# Fitting a minibinder to sigma-70 region 4

The target is region 4 of a sigma-70 protein from [Eubacterium] siraeum. Its binding site is a largely helical surface where exposed isoleucines lie among polar and charged side chains.

Target sequence: MTAKEYLSRYHLINIRINQKIDQQRQLRELATNISPSSGGGHSSGVSDKVGTAVAKIATLEQEINAEIDELIRVKAEIERTVSAVSDERLRLILIARYINCKTFEYIACEMHYSYKQICRLHGKALLRMQDVLECPIASVI

Starting binder, 63 residues: SNEEFFEEVLSERDRELIRRTVERALAQGRSANEILRELERELGPRFNANVILEAKYLMLKLQ

A model of the two together, with the target as the first chain:
Amino acid sequence: MTAKEYLSRYHLINIRINQKIDQQRQLRELATNISPSSGGGHSSGVSDKVGTAVAKIATLEQEINAEIDELIRVKAEIERTVSAVSDERLRLILIARYINCKTFEYIACEMHYSYKQICRLHGKALLRMQDVLECPIASVI
Amino acid sequence: SNEEFFEEVLSERDRELIRRTVERALAQGRSANEILRELERELGPRFNANVILEAKYLMLKLQ
Repeated sequence: MTAKEYLSRYHLINIRINQKIDQQRQLRELATNISPSSGGGHSSGVSDKVGTAVAKIATLEQEINAEIDELIRVKAEIERTVSAVSDERLRLILIARYINCKTFEYIACEMHYSYKQICRLHGKALLRMQDVLECPIASVI
Repeated sequence: SNEEFFEEVLSERDRELIRRTVERALAQGRSANEILRELERELGPRFNANVILEAKYLMLKLQ
């Protein structure tokens, strides 16, 4: 697993959760809107559609809760691994980029570096993270 | 330039809304699930995983 793939796990889980939240909201809207307009002459079919939506909403709720717990665990794990990088500047860039989801332009402004310098330091940060991931004792190197 | 990560930050306005909602709901004795449902109604499409994390943090901090 590359350092970038490892660090990106937090954002990918976050996106996946948000997709489920959006799906749940859409299903709640569907369940509300079916009753008045599609109920004409199809009461049995409307009842089945609403019941299916309610069941899916409940399933999504359980999935969202479980994935929120995973998101919390992954955040803590990444933060611990990043803490093994000795250079504070590299740690700050990694957290701002991969946990707080800031653009490089934003990070450059916040840290008073040029965009080009932030990109260079980020590349160095990924190399240090790769060393940490491949050799757990390598944190002393 | 890659801008894949730049849109995930909670605004200060949303942080304040979350704080006020959590404080009020905890004072009323509401459960965590009830608080999250209220936040979902208040924020609509802006309700996301970052809102849930912030609310859970505040629930732990303010008890």

All structures here are models, and every effect on binding is inferred by computation, not measured. Mutations always refer to the binder. Each variant is built from and compared with the reference, meaning the best design so far.

## Helix 1 and the loop at position 47

Q: In the starting binder, F5 rests against target H11, R97 and Y98. N2 grazes target R97, E7 target C101, and E8 target N18 and C101. What do N2M, F5H, E7R and E8Q do together?

A: The predicted effect is positive, and this variant becomes the reference. In a shifted pose, M2 meets target L92, H5 hydrogen-bonds to target E110, and Q8 makes a backbone hydrogen bond with target N100. R7 forms a salt bridge with target E79 and lies against target I95. The new polar pairings may seat helix 1 better, though no single mutation can take the credit.

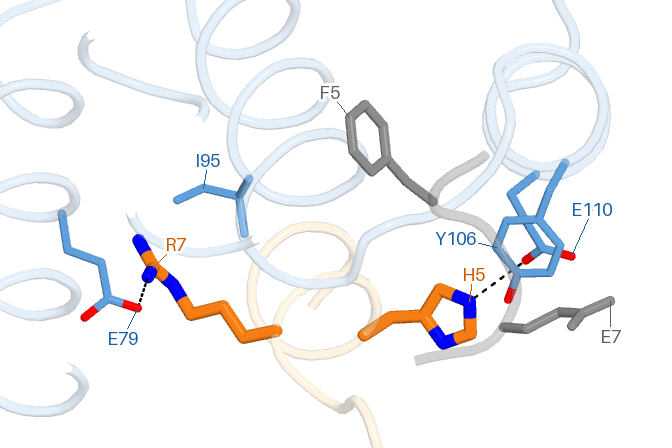
F5H and E7R near target E79, I95, Y106 and E110, with the old binder laid onto the new pose, old side chains gray, new ones orange and target residues blue. In every panel, a dashed line is a polar contact in that particular model; the discussion ignores those that don't recur across predictions.

Q: Binder E12 has no stable target contact, while F47 leans on target I21. How does E12K with F47L fare?

A: The pair has a negative predicted effect and is dropped. K12 finds no partner, L47 still meets target I21, and Q8 loses its backbone bond with target N100. Other contacts form elsewhere, so the interface offers no clear explanation.

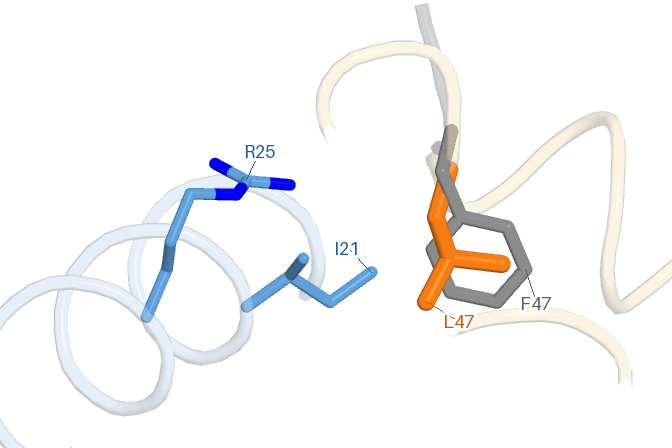
F47L beside target I21 and R25.

Q: Binder L36, in helix 3, has no lasting contact with the target. What if L36N accompanies the same F47L mutation beside target I21?

A: Here the predicted effect is positive, and both mutations enter the reference. L47 stays on target I21, and N36 grazes target N65. Helix 1 changes partners: M2 moves from target L92 to K75, and H5 from target E110 to Y10. Since both variants contain F47L, the difference presumably comes from adding L36N, omitting E12K, or both.

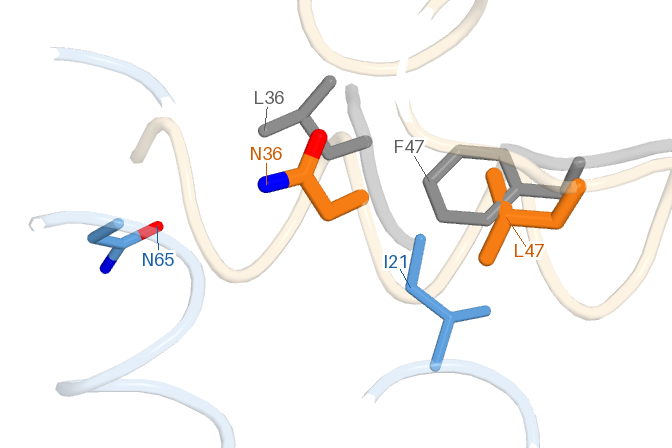
F47L and L36N with target I21 and N65.

## Helix 4 and the neighboring salt bridges

Q: Binder Q8 now contacts target N100 and K102, and N48 brushes target N18 and I21. A49 sits on target I17 with a backbone hydrogen bond to target N18, while K56 pairs with target D69 and lies along target I72. What follows from Q8M, N48F, A49V and K56R?

A: A strongly negative predicted effect leaves the reference unchanged. V49 and R56 add contacts and F48 stays marginal, but the pose shifts, M8 disengages, and H5 leaves target Y10. Branched valine may crowd the snug spot at position 49, and methionine may be a poor substitute for polar Q8.

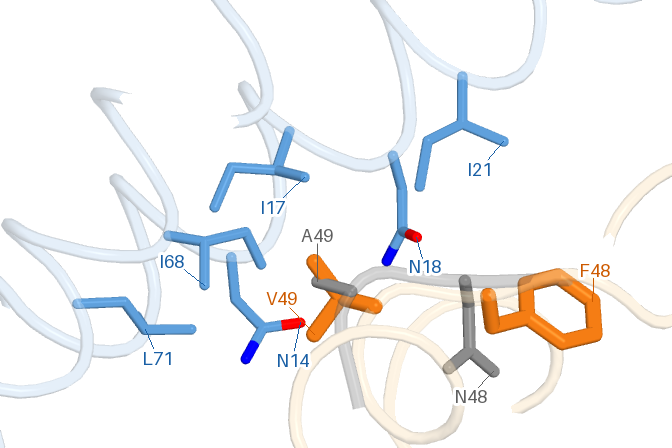
A49V and N48F among target N14, I17, N18, I21, I68 and L71.

Q: Binder R13 has no regular target partner, and I52 touches target I21 and I68. What is the effect of R13E with I52L?

A: The predicted effect is about neutral, so the reference is kept. E13 also lacks a partner, and L52 meets the same two isoleucines. Leucine matches isoleucine in size and hydrophobicity, which probably lets it do the same job.

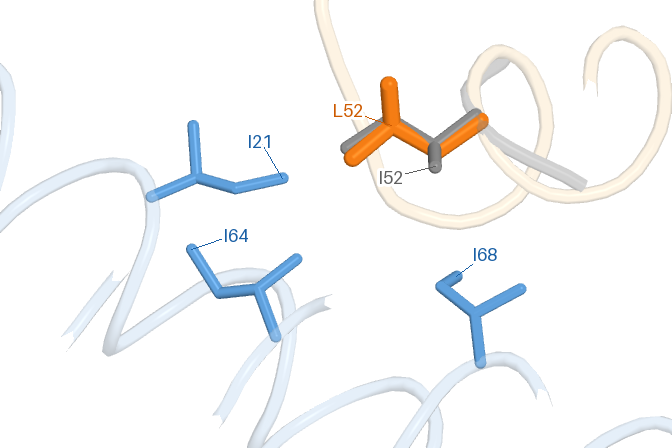
I52L beside target I21, I64 and I68.

Q: Binder R37 forms a salt bridge with target E61, close to the like charge of target R28. P45 grazes target R25, N50 hydrogen-bonds to target N14, and I52 contacts target I21 and I68. How do R37Q, P45F, N50H and I52M turn out?

A: Their predicted effect is strongly negative. The binder cannot be placed reliably, so its new contacts are unknown. Removing a salt bridge while altering the neighboring packing and hydrogen bonding is a plausible cause.

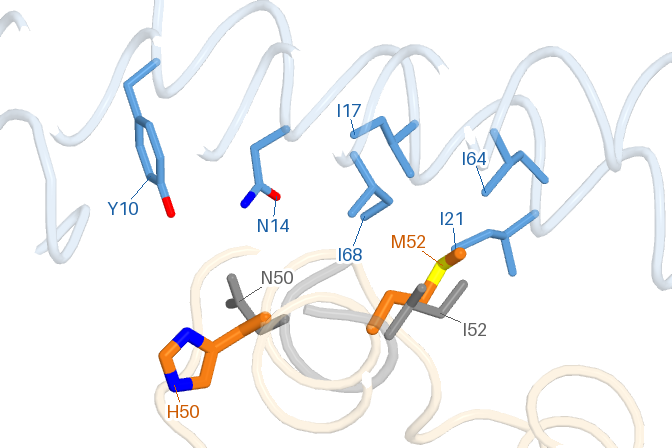
I52M and N50H laid onto the reference pose, near target Y10, N14, I17, I21, I64 and I68.

Q: Binder R37 and K56 form salt bridges with target E61 and D69, respectively. What happens with R37H and K56E?

A: The predicted effect is large and negative. H37 hydrogen-bonds to target R28, but E56 holds no contact, and helix 1 loses interactions as the pose shifts. Both salt bridges are gone, and target D69 probably repels the new glutamate.

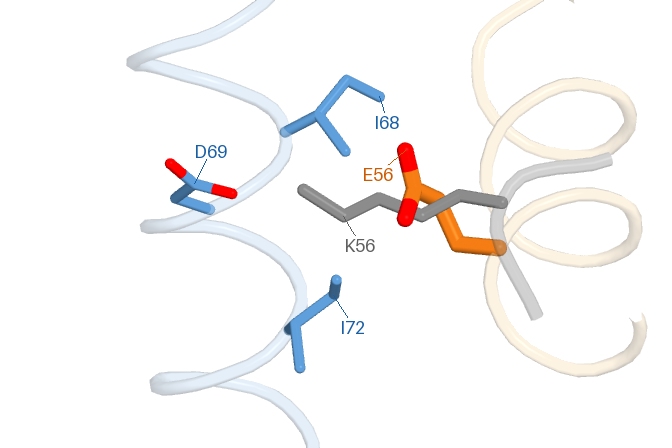
K56E near target I68, D69 and I72.

## The hydrophobic center and its polar flanks

Q: Binder H5 hydrogen-bonds to target Y10 and N100 and nestles against target Y10, K75 and I99. P45 and N48 touch the target only lightly, and A49 sits at target I17 and N18. What do H5N, P45N, N48S and A49L produce?

A: They have a strongly negative predicted effect. The binder adopts a different pose in which none of the mutated residues has a stable contact. Leucine may not fit in alanine's space, and asparagine lacks the ring that H5 uses for packing.

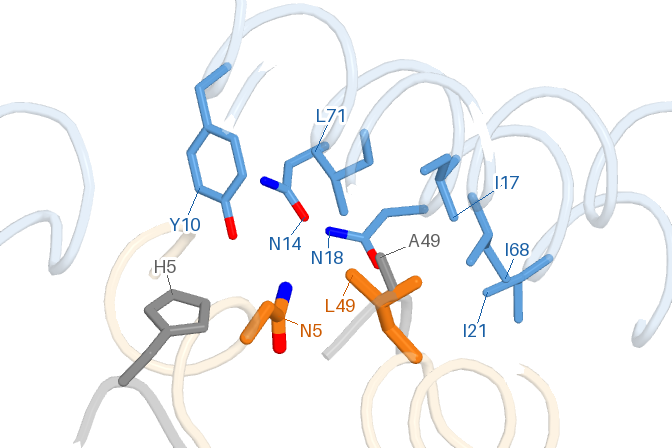
A49L and H5N with target Y10, N14, I17, N18, I21, I68 and L71.

Q: Binder S1 skims target K75, V9 rests on target N100, N48 brushes target N18 and I21, and I52 meets target I21 and I68. How does a variant with S1Q, V9T, N48S and I52W compare?

A: The effect is predicted to be strongly negative. W52 keeps both isoleucine partners and S48 remains peripheral, but the pose shifts and neither Q1 nor T9 engages. Bulky tryptophan may displace the binder, or the more polar threonine may loosen helix 1.

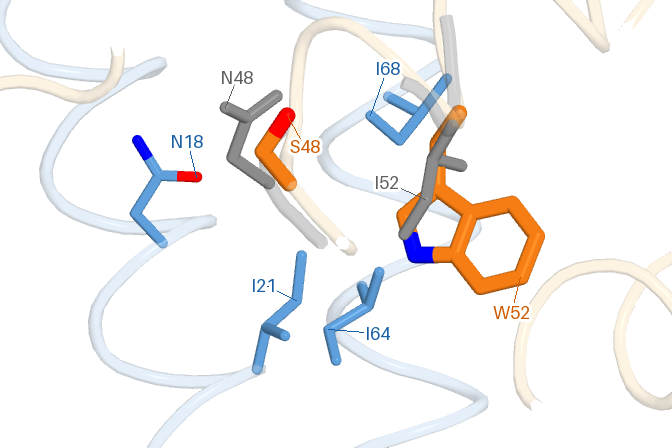
I52W and N48S near target N18, I21, I64 and I68.

Q: Binder Q8 contacts target N100 and K102, E40 forms a salt bridge with target R28, N50 bonds to target N14, and L53 lies on target I72. What comes of Q8L, E40N, N50D and L53Y?

A: This set has a negative predicted effect. In a shifted pose, D50 retains the hydrogen bond and Y53 reaches target L71, I72 and K75. However, L8 disengages and N40 only grazes target R28. The broader tyrosine packing apparently fails to offset the lost polar interactions.

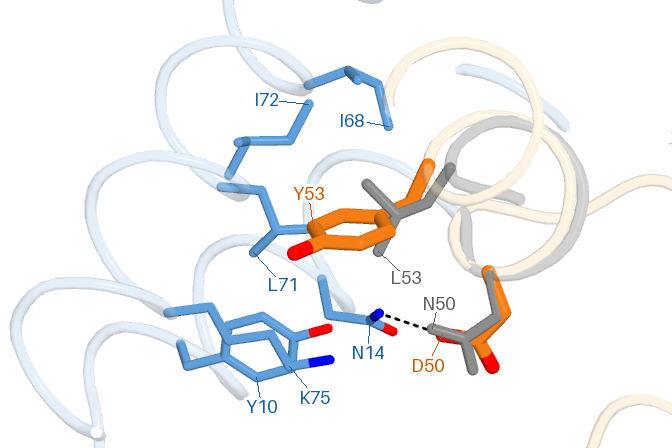
L53Y and N50D with target Y10, N14, I68, L71, I72 and K75.

Q: Binder N33 hydrogen-bonds to target E61 and N65. Q8 meets target N100 and K102, L47 target I21, and A49 target I17 and N18. What is expected from Q8M, N33K, L47F and A49V?

A: The predicted effect is negative by a wide margin. F47 keeps target I21 and V49 extends to target I68 and L71, but K33 has no partner and M8 scarcely reaches target K102. The pose shifts, and I52 leaves target I21. Valine's extra contacts may therefore reflect crowding.

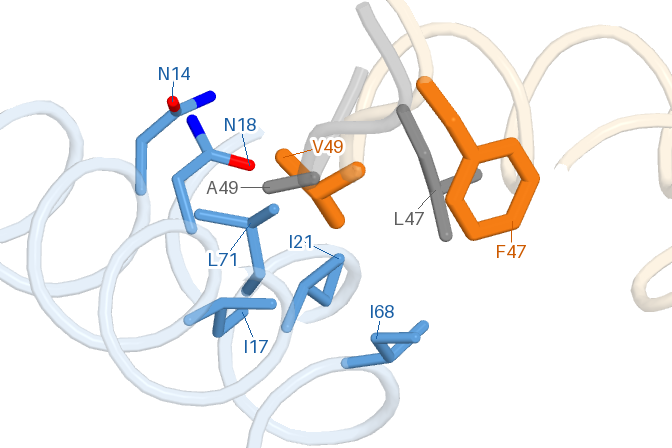
A49V and L47F among target N14, I17, N18, I21, I68 and L71.

Q: Binder S1 grazes target K75, N33 bonds to target E61 and N65, and A49 and L53 cover target I17 and I72, respectively. What results from S1R, N33D, A49I and L53Q?

A: The result is a strongly negative predicted effect, with no dependable pose to inspect. On chemical grounds, D33 could repel target E61, I49 could crowd the center, and Q53 gives up hydrophobic surface.

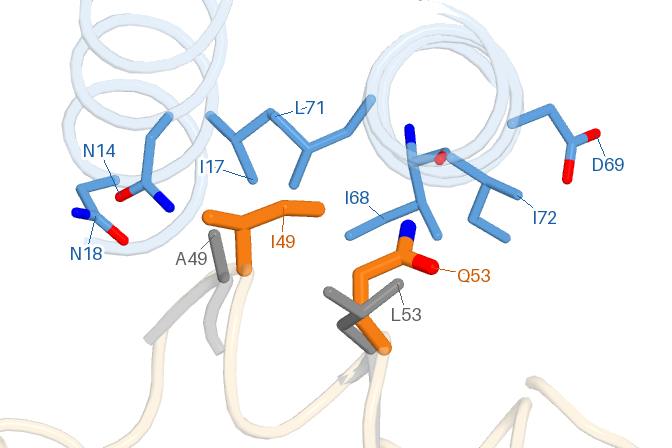
A49I and L53Q laid onto the reference pose, near target residues including I17, N18, I68 and I72.

## Helix 1 and the rim near target R25 and R28

Q: Binder S1 skims target K75, and H5 sits among target Y10, K75, I99 and N100. R37 pairs with target E61, and P45 brushes target R25. How do S1D, H5E, R37Y and P45W affect the design?

A: Together they have a large negative predicted effect. The pose shifts, leaving D1 unpaired and E5 only just reaching target H11. Y37 lies against target R28, while W45 remains marginal. Losing the histidine's network and the arginine's salt bridge likely outweighs the new packing.

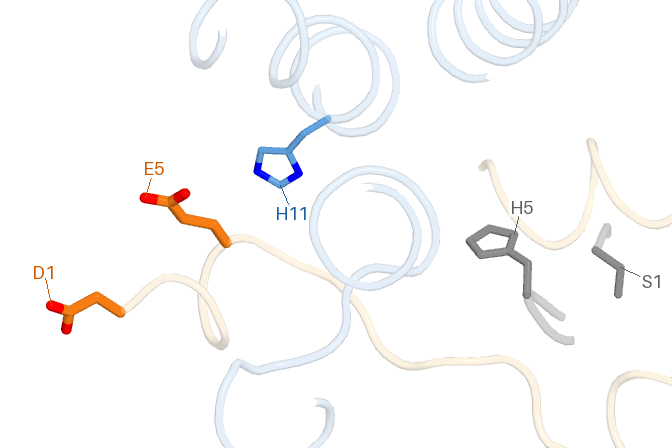
H5E and S1D with target H11, the old binder laid onto the new pose.

## Helix 4 and the loop leading into it

Q: Binder G44 grazes target R25, while L47, A49 and L53 rest on target I21, I17 and I72, respectively. What do G44A, L47Q, A49M and L53M change?

A: The predicted effect is strongly negative. In a different pose, A44 and Q47 lack stable contacts, M49 lands on target E61 and N65, and M53 meets target I64, N65 and I68. A long side chain at 49 and a polar one at 47 may be incompatible with the reference's packing.

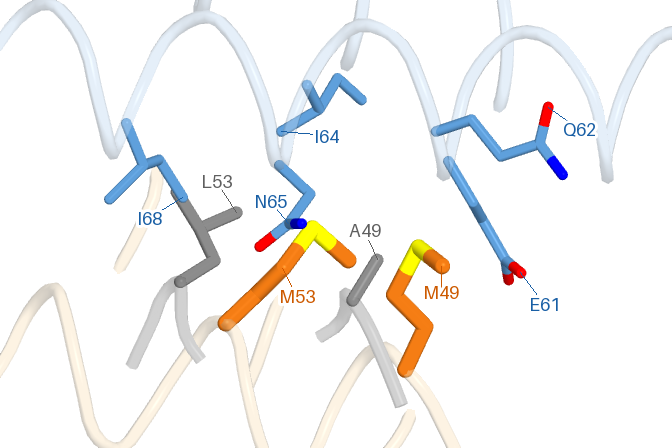
A49M and L53M near target E61, Q62, I64, N65 and I68, with the old binder laid onto the new pose.

Q: Binder H5 bonds to target Y10 and N100, and N33 to target E61 and N65. L47 touches target I21, and A49 target I17 and N18. Where do H5L, N33Y, L47Y and A49H lead?

A: They lead to a strongly negative predicted effect. The binder takes another pose, with none of the new side chains steadily engaged. Disrupted hydrogen bonds on the flanks and added bulk in the center could both contribute.

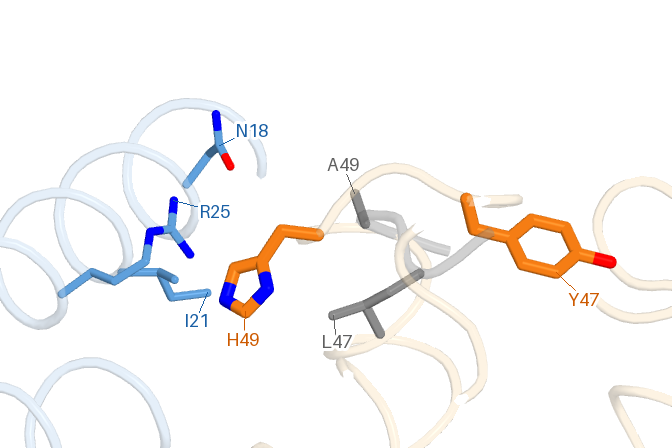
A49H and L47Y with target N18, I21 and R25, the old binder laid onto the new pose.

Q: Binder S31 has no persistent target contact, and I52 lies against target I21 and I68. What does S31T with I52L do?

A: The predicted effect is essentially nil, and the reference stands. T31 gains no partner, while L52 keeps both isoleucines. As in the variant with R13E, leucine appears tolerated at 52.

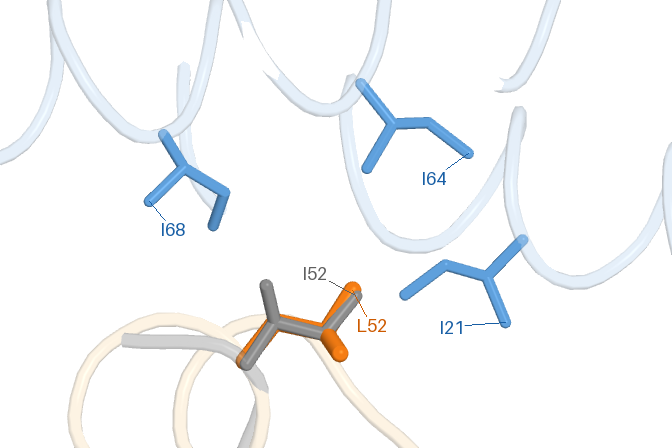
I52L with target I21, I64 and I68.

Q: Binder A49 sits at target I17 and N18, and I52 at target I21 and I68. What happens when A49L enlarges one side chain and I52V shrinks the other?

A: The predicted effect is strongly negative, and no reliable pose emerges. Trimming position 52 apparently does not make room for leucine at 49, although the smaller valine may carry its own cost.

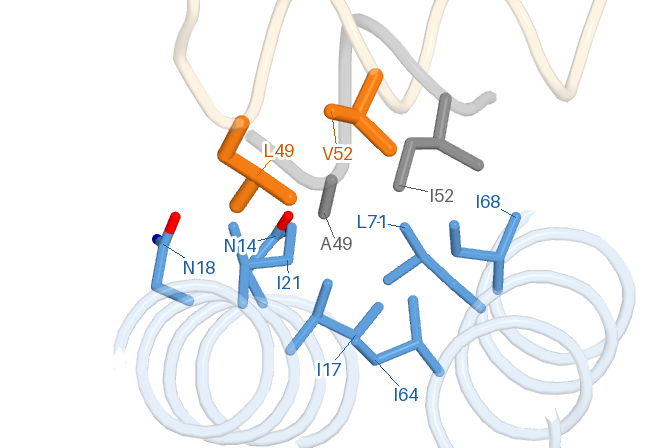
A49L and I52V with target N14, I17, N18, I21, I64, I68 and L71.

## The whole interface

The best design carries N2M, F5H, E7R, E8Q, L36N and F47L. Their combined predicted effect relative to the start is positive, and the interface is modelled with confidence.

Final sequence: SMEEHFRQVLSERDRELIRRTVERALAQGRSANEINRELERELGPRLNANVILEAKYLMLKLQ

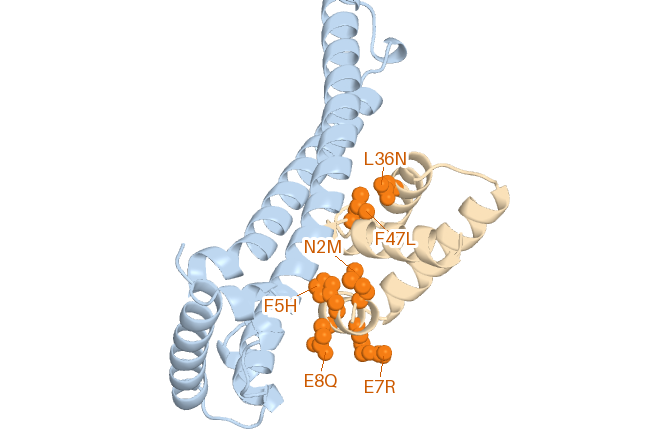
The final complex, with the target pale blue, the binder pale orange and side chains that differ from the start as orange spheres.

The predictions favor a compact hydrophobic center, with binder L47, A49, I52 and L53 covering target I17, I21, I68 and I72. Position 49 appears to need a small side chain where its backbone bonds to target N18. Every variant that enlarges it fares far worse, although each also carries other mutations. Position 52 accepts either isoleucine or leucine.

Around this center, the favored design matches the target's polar groups. Binder N33 hydrogen-bonds to target E61 and N65, and binder N50 to target N14. Positive side chains at 37 and 56 face target E61 and D69, while a negative one at 40 faces target R28. In helix 1, H5 supplies a ring that both packs and hydrogen-bonds near target Y10 and N100, supported by polar Q8 and nonpolar M2 and V9.

The predictions argue against bulk at 49, tryptophan at 52, charge reversal at 56, and replacing H5, Q8, N33 or R37, though all of this evidence comes from combined mutations. They also suggest that extra contacts at one position are worth little if helix 1 loses its place on the target.